# A minibinder against an ABC transporter domain

The surface in question belongs to an ABC transporter domain-containing protein from Acidobacteriota. It combines a hydrophobic helical patch, a helix carrying acidic side chains, and neighbouring strands and loops. All structures and binding changes here are a computer model's predictions, not laboratory observations.

Target sequence: MSLLSIQNLWKSFQSGPKTLRVLKGVSFNCQKGELLAVMGPSGCGKTTLLNLISGLDTSDKGRIVFNGVDLVPNKDTEWDQFRCENLGMVFQFNQLLPEFTAMENVALPALIRDRKRSIGDRDVQERAENLLSSLGLSERTHHRPAQLSGGEQQRVAIARALINSPSLLLADEPTGSLDQESGLRVFEMLRQLQQEMGFACLVVTHNRELAAMCDRIIALENETS

Starting binder: MSPFERLVEAVRRVLREEFGIEDEKAIDYLTTEALYMILLYGGSGKPVREEHIVEIIRRILRR

Co-folded model of the target and the binder:
């Protein structure tokens, strides 16, 4: 059984009197431990897909099956919480909270998951430290986002997305805000970490060099038109 | 009070005061959901403000 199964997914938005069709019967699977690229013209379709998988939006038609469970939007609060615990997300523009250090940012999903814990919890600190070290940031754990380069901020965001050991990472143009050399370096670190930890990763990108580093490529315009 | 504790209390306050939710079990659940959505959408490199929390909660309740 695949980790993620997208089955005939449709999504439209109203733009005045016109219906803007963004997803038009999209179907594909992502296996456990698979690094899958989703490519297409620049636009809302790729990001819309990630919003549907993460539960931030609801589809018009179709099914999303995750880890054997059908995602029924707005109908299963336990599934919504499960999805939050089993999915990590990374965006083109990192979304670190500026009043938190790198270590604190990485710990946030663990603290949210179990609010009886504190940042001083040994288990949380050790996991956050290990992730930051794996991403080349062992010397920067106490720095705030303003003290970090864009590439460093993006690596902190990757660590944050992975603190709860999700089975699936959703990455929306994960290096799009970085220059080419820095972006390839960050993505190579992500790929190495993905191979070590075994999570699946769905990478939404228009960058052909990143897509070439993935296990498989899906083209939305070829599959959904 | 730590920055995380302040954020949690701000979310809980909005749930009680702006949305009239009194059931503590519901408040705990919705706080967790809102905090995760803040991580996904709310940061933008700026401190989280109450109006952002309101919009996130409104989005959750509409689902």
């Amino acid at each position: 059984m695949s980790l993620l199964s997208i089955q005939n997914l449709w999504k439209s938005f109203q733009s005045g009197p016109k219906t803007l069709r963004v997803l038009k019967g999209v179907s594909f699977n992502c296996q456990k431990g698979e690094l899958l690229a989703v490519m297409g013209p620049s636009g809302c379709g790729k990001t819309t897909l990630l919003n549907l998988i993460s539960g931030l939006d609801t589809s018009d038609k179709g099914r999303i099956v995750f880890n054997g469970v059908d995602l029924v939007p707005n109908k299963d609060t336990e599934w919504d919480q499960f999805r939050c615990e089993n999915l990590g997300m990374v965006f083109q523009f990192n979304q670190l909270l500026p009043e938190f250090t790198a270590m604190e940012n990485v710990a946030l999903p663990a603290l949210i998951r179990d609010r009886k814990r504190s940042i001083g919890d040994r288990d949380v600190q050790e996991r956050a430290e290990n992730l930051l070290s794996s991403l080349g940031l062992s010397e920067r754990t106490h720095h705030r986002p303003a003290q970090l380069s864009g590439g460093e901020q993006q690596r902190v965001a990757i660590a944050r997305a992975l603190i709860n050991s999700p089975s699936l990472l959703l990455a929306d143009e994960p290096t799009g805000s970085l220059d080419q050399e820095s972006g390839l370096r960050v993505f190579e670190m992500l790929r190495q970490l993905q191979q070590e930890m075994g999570f699946a990763c769905l990478v939404v990108t228009h960058n052909r060099e990143l897509a070439a580093m993935c296990d498989r490529i899906i083209a939305l315009e070829n599959e959904t038109s | 009070m730590s920055p995380f504790e302040r954020l949690v209390e701000a979310v809980r306050r909005v749930l009680r005061e702006e949305f009239g939710i009194e059931d503590e079990k519901a408040i705990d659940y919705l706080t967790t959901e809102a905090l995760y959505m803040i991580l996904l959408y709310g940061g933008s490199g700026k401190p989280v403000r109450e109006e952002h929390i309101v919009e996130i909660i409104r989005r959750i309740l509409r689902r």

Each step makes replacements in the binder and is compared with the parent, the best design so far.

## The binder's second helix and the following loop

What does Y29L+Y36D+P47Q do? Y29 grazes the target's T77 and D80, Y36 packs on its C84, P109 and I112 and hydrogen-bonds to the P109 backbone, and P47 rests on its P98. Predicted binding is weaker. L29 finds no steady partner, while D36 and Q47 only brush the target, so lost packing is a likely cause.

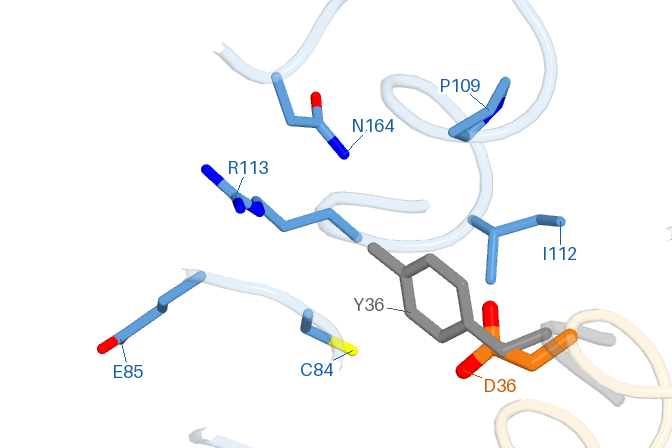
Y36D near target C84, P109 and I112, with the old side chain gray, the new one orange and target residues blue. Dashes in these pictures mark polar contacts in a single prediction; the text counts only contacts that most of the models share.

How does T32S+Y36L+L39H fare? T32 hydrogen-bonds to the target's R115, while Y36 and L39 share its P109 and I112. The variant is far inferior by the score, and the model cannot place it reliably. Burying polar histidine against a hydrophobic patch may be part of the trouble.

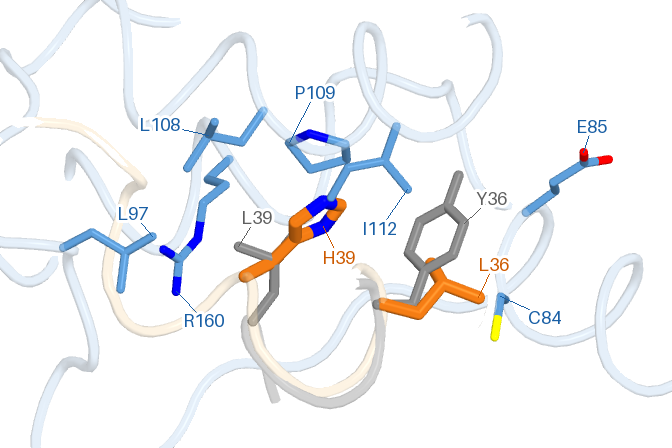
L39H and Y36L, laid onto the parent's pose, near target C84, L108, P109 and I112.

What follows from V14I+E33Q+G43T? V14 has no steady target contact, E33 lies against the target's like-charged D80, and G43 skims its Q95 and L97. The predicted effect is positive, and this becomes the parent. Q33 still packs on D80, plausibly with the repulsion relieved. I14 and T43 touch little or nothing, but the binder's L39 and V48 gain packing on target L97. No single replacement can be credited.

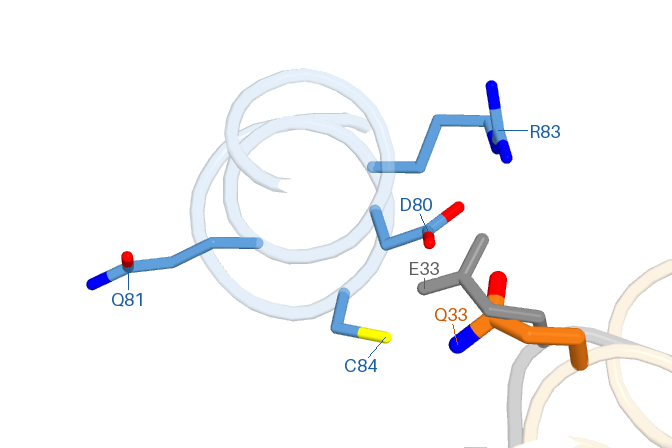
E33Q beside target D80, Q81, R83 and C84.

What about L35M+K46Q+R63V? L35 packs on the target's I112, K46 grazes its P98 and E99, and R63 forms a salt bridge with its D80. This design is predicted to bind much worse. M35 keeps the packing and Q46 remains marginal, but V63 loses contact, making the missing salt bridge the leading suspect.

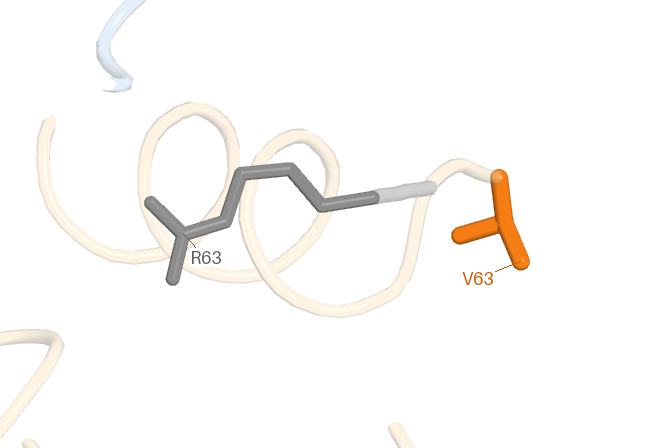
R63V, with the old binder laid onto the new pose and no target residue near enough to draw.

Where does P3I+T43P+V48R lead? P3 sits on the target's F100, T43 brushes its L97 and P98, and V48 packs on L97 with a backbone hydrogen bond to its E99. The predicted effect is strongly negative, and no dependable pose emerges. Proline may distort the helix, and arginine may suit a hydrophobic contact poorly.

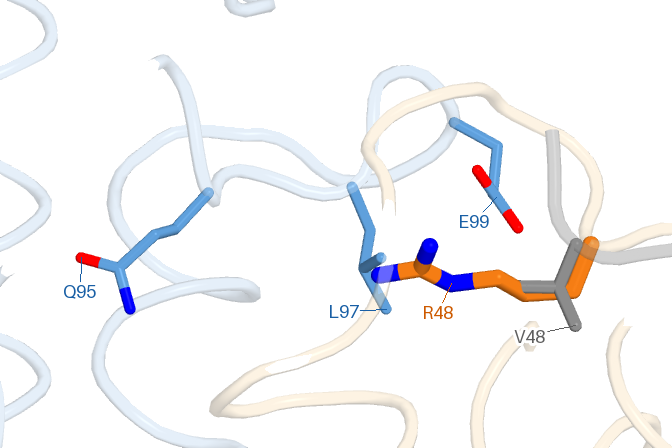
V48R, laid onto the parent's pose, near target Q95, L97 and E99.

## The target's Q95 loop and R115

What happens with Y36F+G42H? Y36 has its packing and its hydrogen bond to the target's P109 backbone, while G42 hardly reaches target Q95. Predicted binding is far weaker, and the binder shifts. H42 bonds to the Q95 backbone and packs on target L97, but F36 lacks the hydroxyl and leaves P109, and the binder's Y29 and Q33 release target D80. These losses may outweigh the gains.

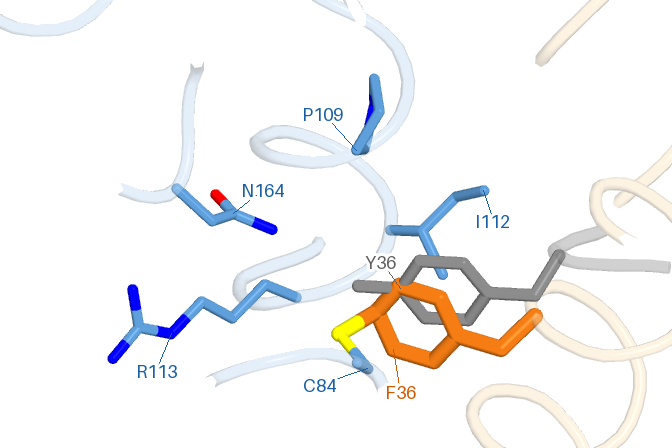
Y36F among target C84, P109, I112 and R113.

How does T32D+G42N+P47I compare? T32 hydrogen-bonds to the target's R115, G42 skims its Q95, and P47 lies on its P98. By the score, the result is greatly inferior. In a shifted pose, D32 forms a salt bridge with R115 and N42 bonds to the target's Q95 backbone and R160. However, I47 loses contact and the binder's D28 and V8 let go of R115, so the new bonds seem a poor trade.

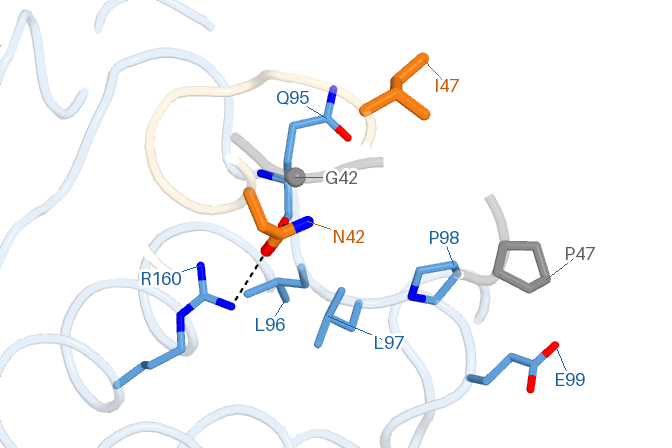
G42N and P47I near target Q95, L97, P98 and R160.

What comes of F4A+D28N? F4 packs on the target's L108, L111 and I112, and D28 holds its R115 through a salt bridge and a backbone hydrogen bond. The variant is predicted to bind far worse. A4 touches target F100 and I119 instead, N28 merely rests against R115, and the binder's Y36 leaves target P109 and I112. Both the lost bulk and the lost charge could matter.

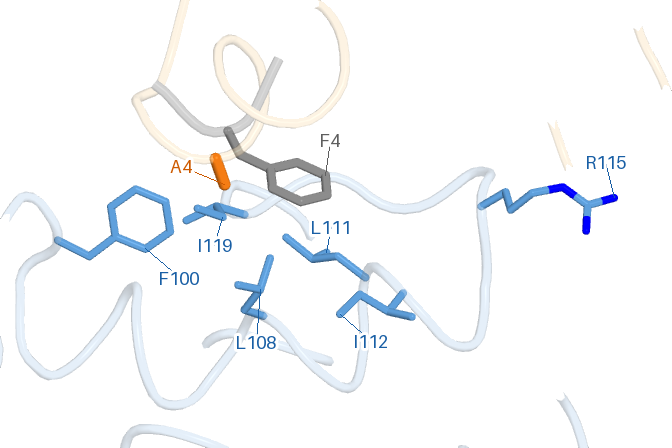
F4A near target F100, L108, L111, I112 and I119.

And D28L+V48A? D28 pairs with the target's R115, and V48 contacts its L97 and E99. The predicted effect is heavily negative, with no trustworthy placement. Leucine cannot form a salt bridge and alanine offers less packing surface, so two separate attachments probably suffer.

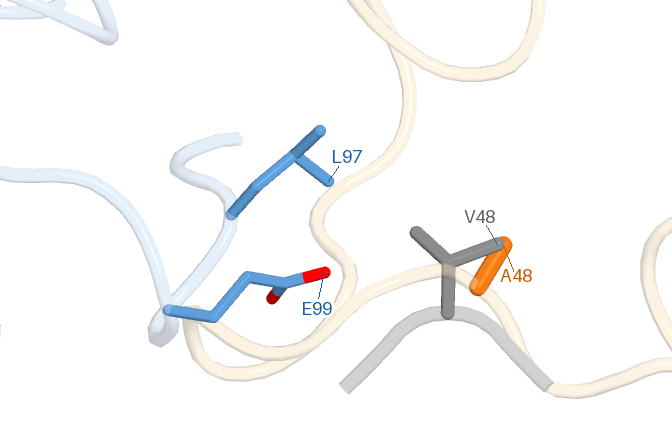
V48A, laid onto the parent's pose, beside target L97 and E99.

## The hydrophobic patch and the acidic helix

What is the effect of L39I+R63Q? L39 packs on the target's L97, L108, P109, I112 and R160, and R63 pairs with its D80. Predicted binding weakens. I39 retains most of that packing but misses L97 and loses a backbone hydrogen bond to R160, while Q63 only grazes target G55 and L56. Either the altered branching or the missing charge could be responsible.

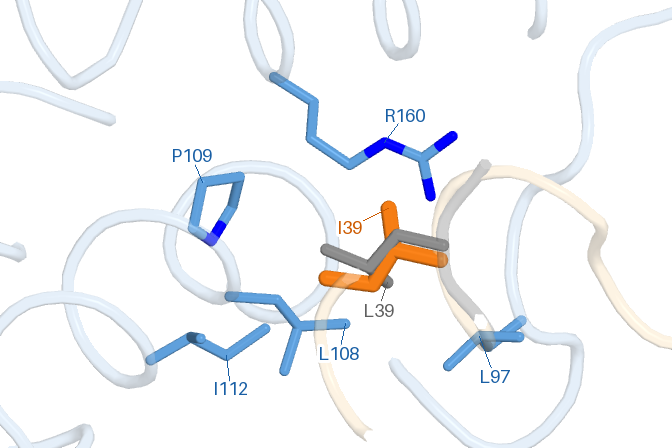
L39I among target L97, L108, P109, I112 and R160.

How does the model treat D28W+Q33Y+Y36K? D28 bonds to the target's R115, Q33 lies on its D80, and Y36 covers its C84, P109 and I112. The design is far inferior by the score, and its pose is uncertain. Removing a salt bridge, adding two bulky rings and putting a charge by the hydrophobic patch may each contribute.

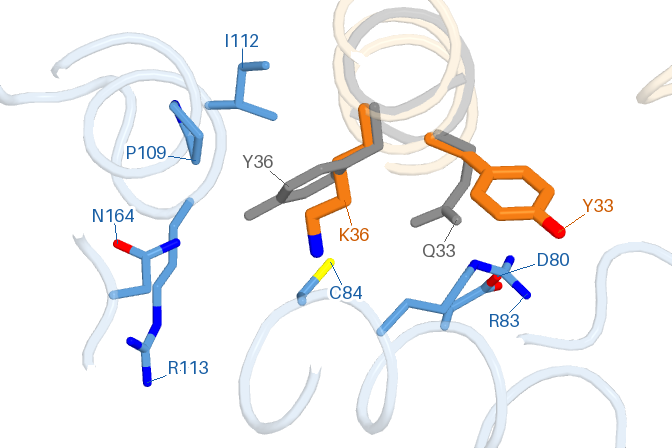
Y36K and Q33Y, laid onto the parent's pose, near target D80, C84, P109 and I112.

What does V8I+Y29N+I38M bring? In this parent, V8 packs on the target's R115, Y29 hydrogen-bonds to its D80, and I38 packs on its L97. Predicted binding is much weaker. I8 and N29 barely reach the target, M38 has no steady contact, and the binder's Y36 comes off target P109. Several small losses probably add up.

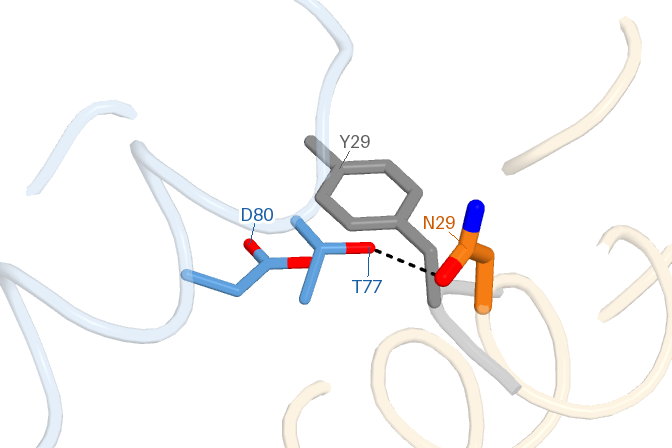
Y29N beside target T77 and D80.

What results from G42L+S44L? G42 only brushes the target's Q95, and S44 has no steady partner. This variant is predicted to bind better and becomes the parent. L42 packs on target Q95 and L97, with a backbone-to-backbone hydrogen bond to Q95, and L44 packs on target F91. The pose shifts, bringing the binder's Y36 onto target D80 as Y29 and Q33 leave it. Added hydrophobic packing likely helps, though the two leucines' shares are unknown.

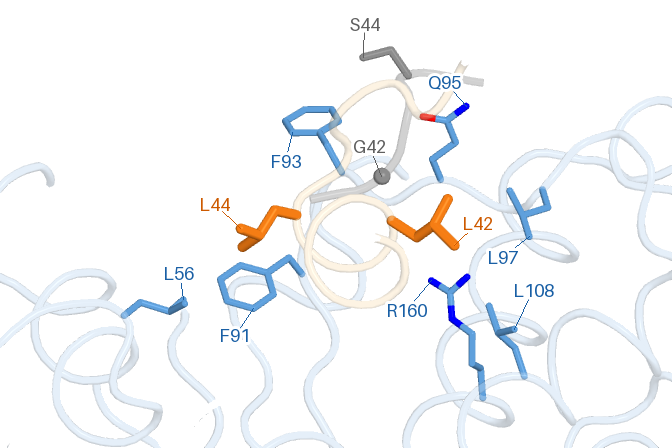
G42L and S44L near target F91, F93, Q95 and L97.

## The contacts around the target's C84

What does R12E+Y36Q+K46R change? R12 sits near the target's like-charged R115, Y36 now packs on its D80, Q81, C84 and I112, and K46 grazes its Q95. The predicted effect is about neutral, so the parent stays. All three new side chains touch the target only lightly, suggesting that this pose depends less on the tyrosine ring than its contacts imply.

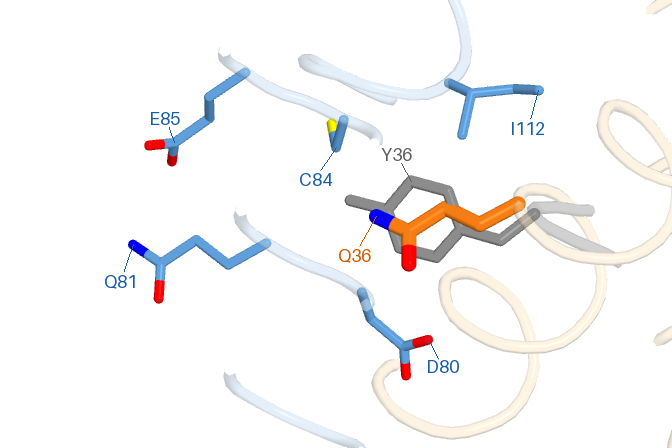
Y36Q near target D80, Q81, C84 and I112.

What about Y36Q+K46R alone? Y36 and K46 start from those same contacts. Predicted binding is essentially unchanged, and the parent is kept. Q36 and R46 again just skim the target. Comparison with the previous step suggests that the charge at binder position 12 matters little.

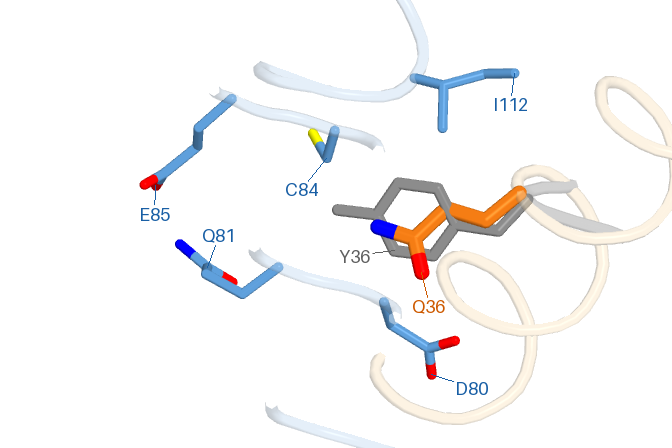
Y36Q beside target D80, C84, E85 and I112.

How does Y36Q+K46R+P47V turn out? Y36 covers the area around the target's C84, while K46 and P47 barely meet its Q95. The predicted effect is sharply negative. Only P47V separates this from the previous step, yet V47 grazes Q95 just as proline does. The binder's L40 loses target R83, but the contacts hardly explain so large a drop. Proline may be holding the loop in shape.

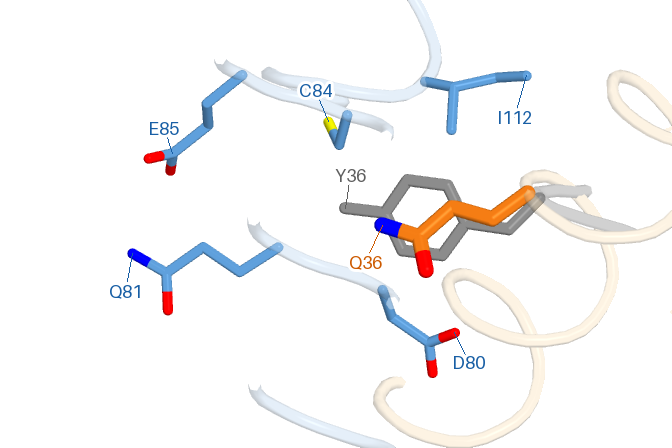
Y36Q with target D80, Q81, C84 and I112.

What happens under Y36F+R63E? Y36 packs on the target's D80, Q81, C84 and I112, and R63 now forms salt bridges with its D76 and D80. The design is predicted to bind much worse. F36 keeps only C84, and E63 has no steady contact. Since this parent tolerates glutamine at 36, the charge reversal is the likelier cause, though it is not tested alone.

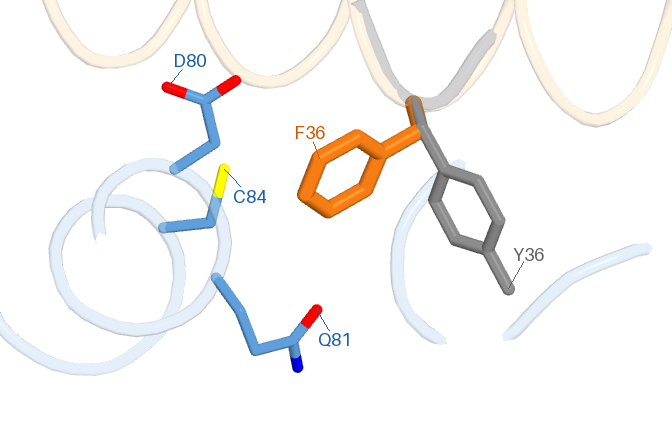
Y36F near target D80, Q81 and C84, with the old binder laid onto the new pose.

Where does S2R+L35G+L40V leave the design? S2 has no steady contact, L35 packs on the target's I112, and L40 on its L56 and R83. It is far inferior by the score, and the model settles on no reliable pose. Shrinking both leucines probably removes packing, and glycine may also loosen the helix.

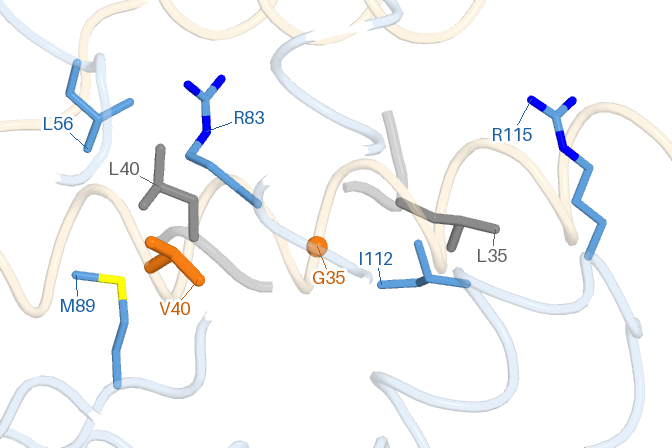
L40V and L35G near target L56, R83, M89 and I112.

## The whole interface

The best design carries V14I+E33Q+G43T and G42L+S44L. Its predicted binding is far stronger than the starting binder's, and its interface is modelled with confidence.

Final binder: MSPFERLVEAVRRILREEFGIEDEKAIDYLTTQALYMILLYLTLGKPVREEHIVEIIRRILRR

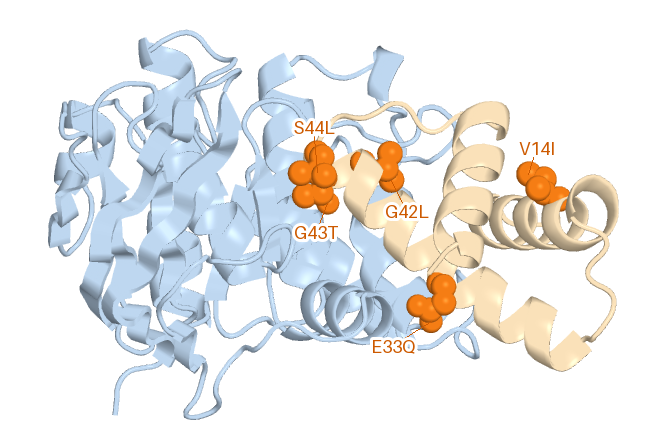
The final complex, with the target pale blue, the binder pale orange and side chains that differ from the start as orange spheres.

The predictions favor hydrophobic coverage, although grouped replacements leave most individual contributions uncertain. The binder's F4, L35 and L39 gather around the target's I112, and L40 meets its L56 and R83. Leucines at binder positions 42 and 44 extend the coverage to target L97 and F91, while T43 packs on target M89 and F91.

Around that core, the predictions favor complementary charges: binder D28, supported by T32, at the target's R115, and binder R63 at its D76 and D80. Neutral glutamine appears preferable to glutamate at binder position 33, beside that acidic helix. Position 36 accepts tyrosine or, in the final pose and alongside K46R, glutamine.

The modelled results argue against shrinking the core side chains, removing either charged anchor, or replacing the binder's P47. They also caution against relying on new polar contacts at binder position 42, where histidine and asparagine both form hydrogen bonds in designs predicted to bind far worse.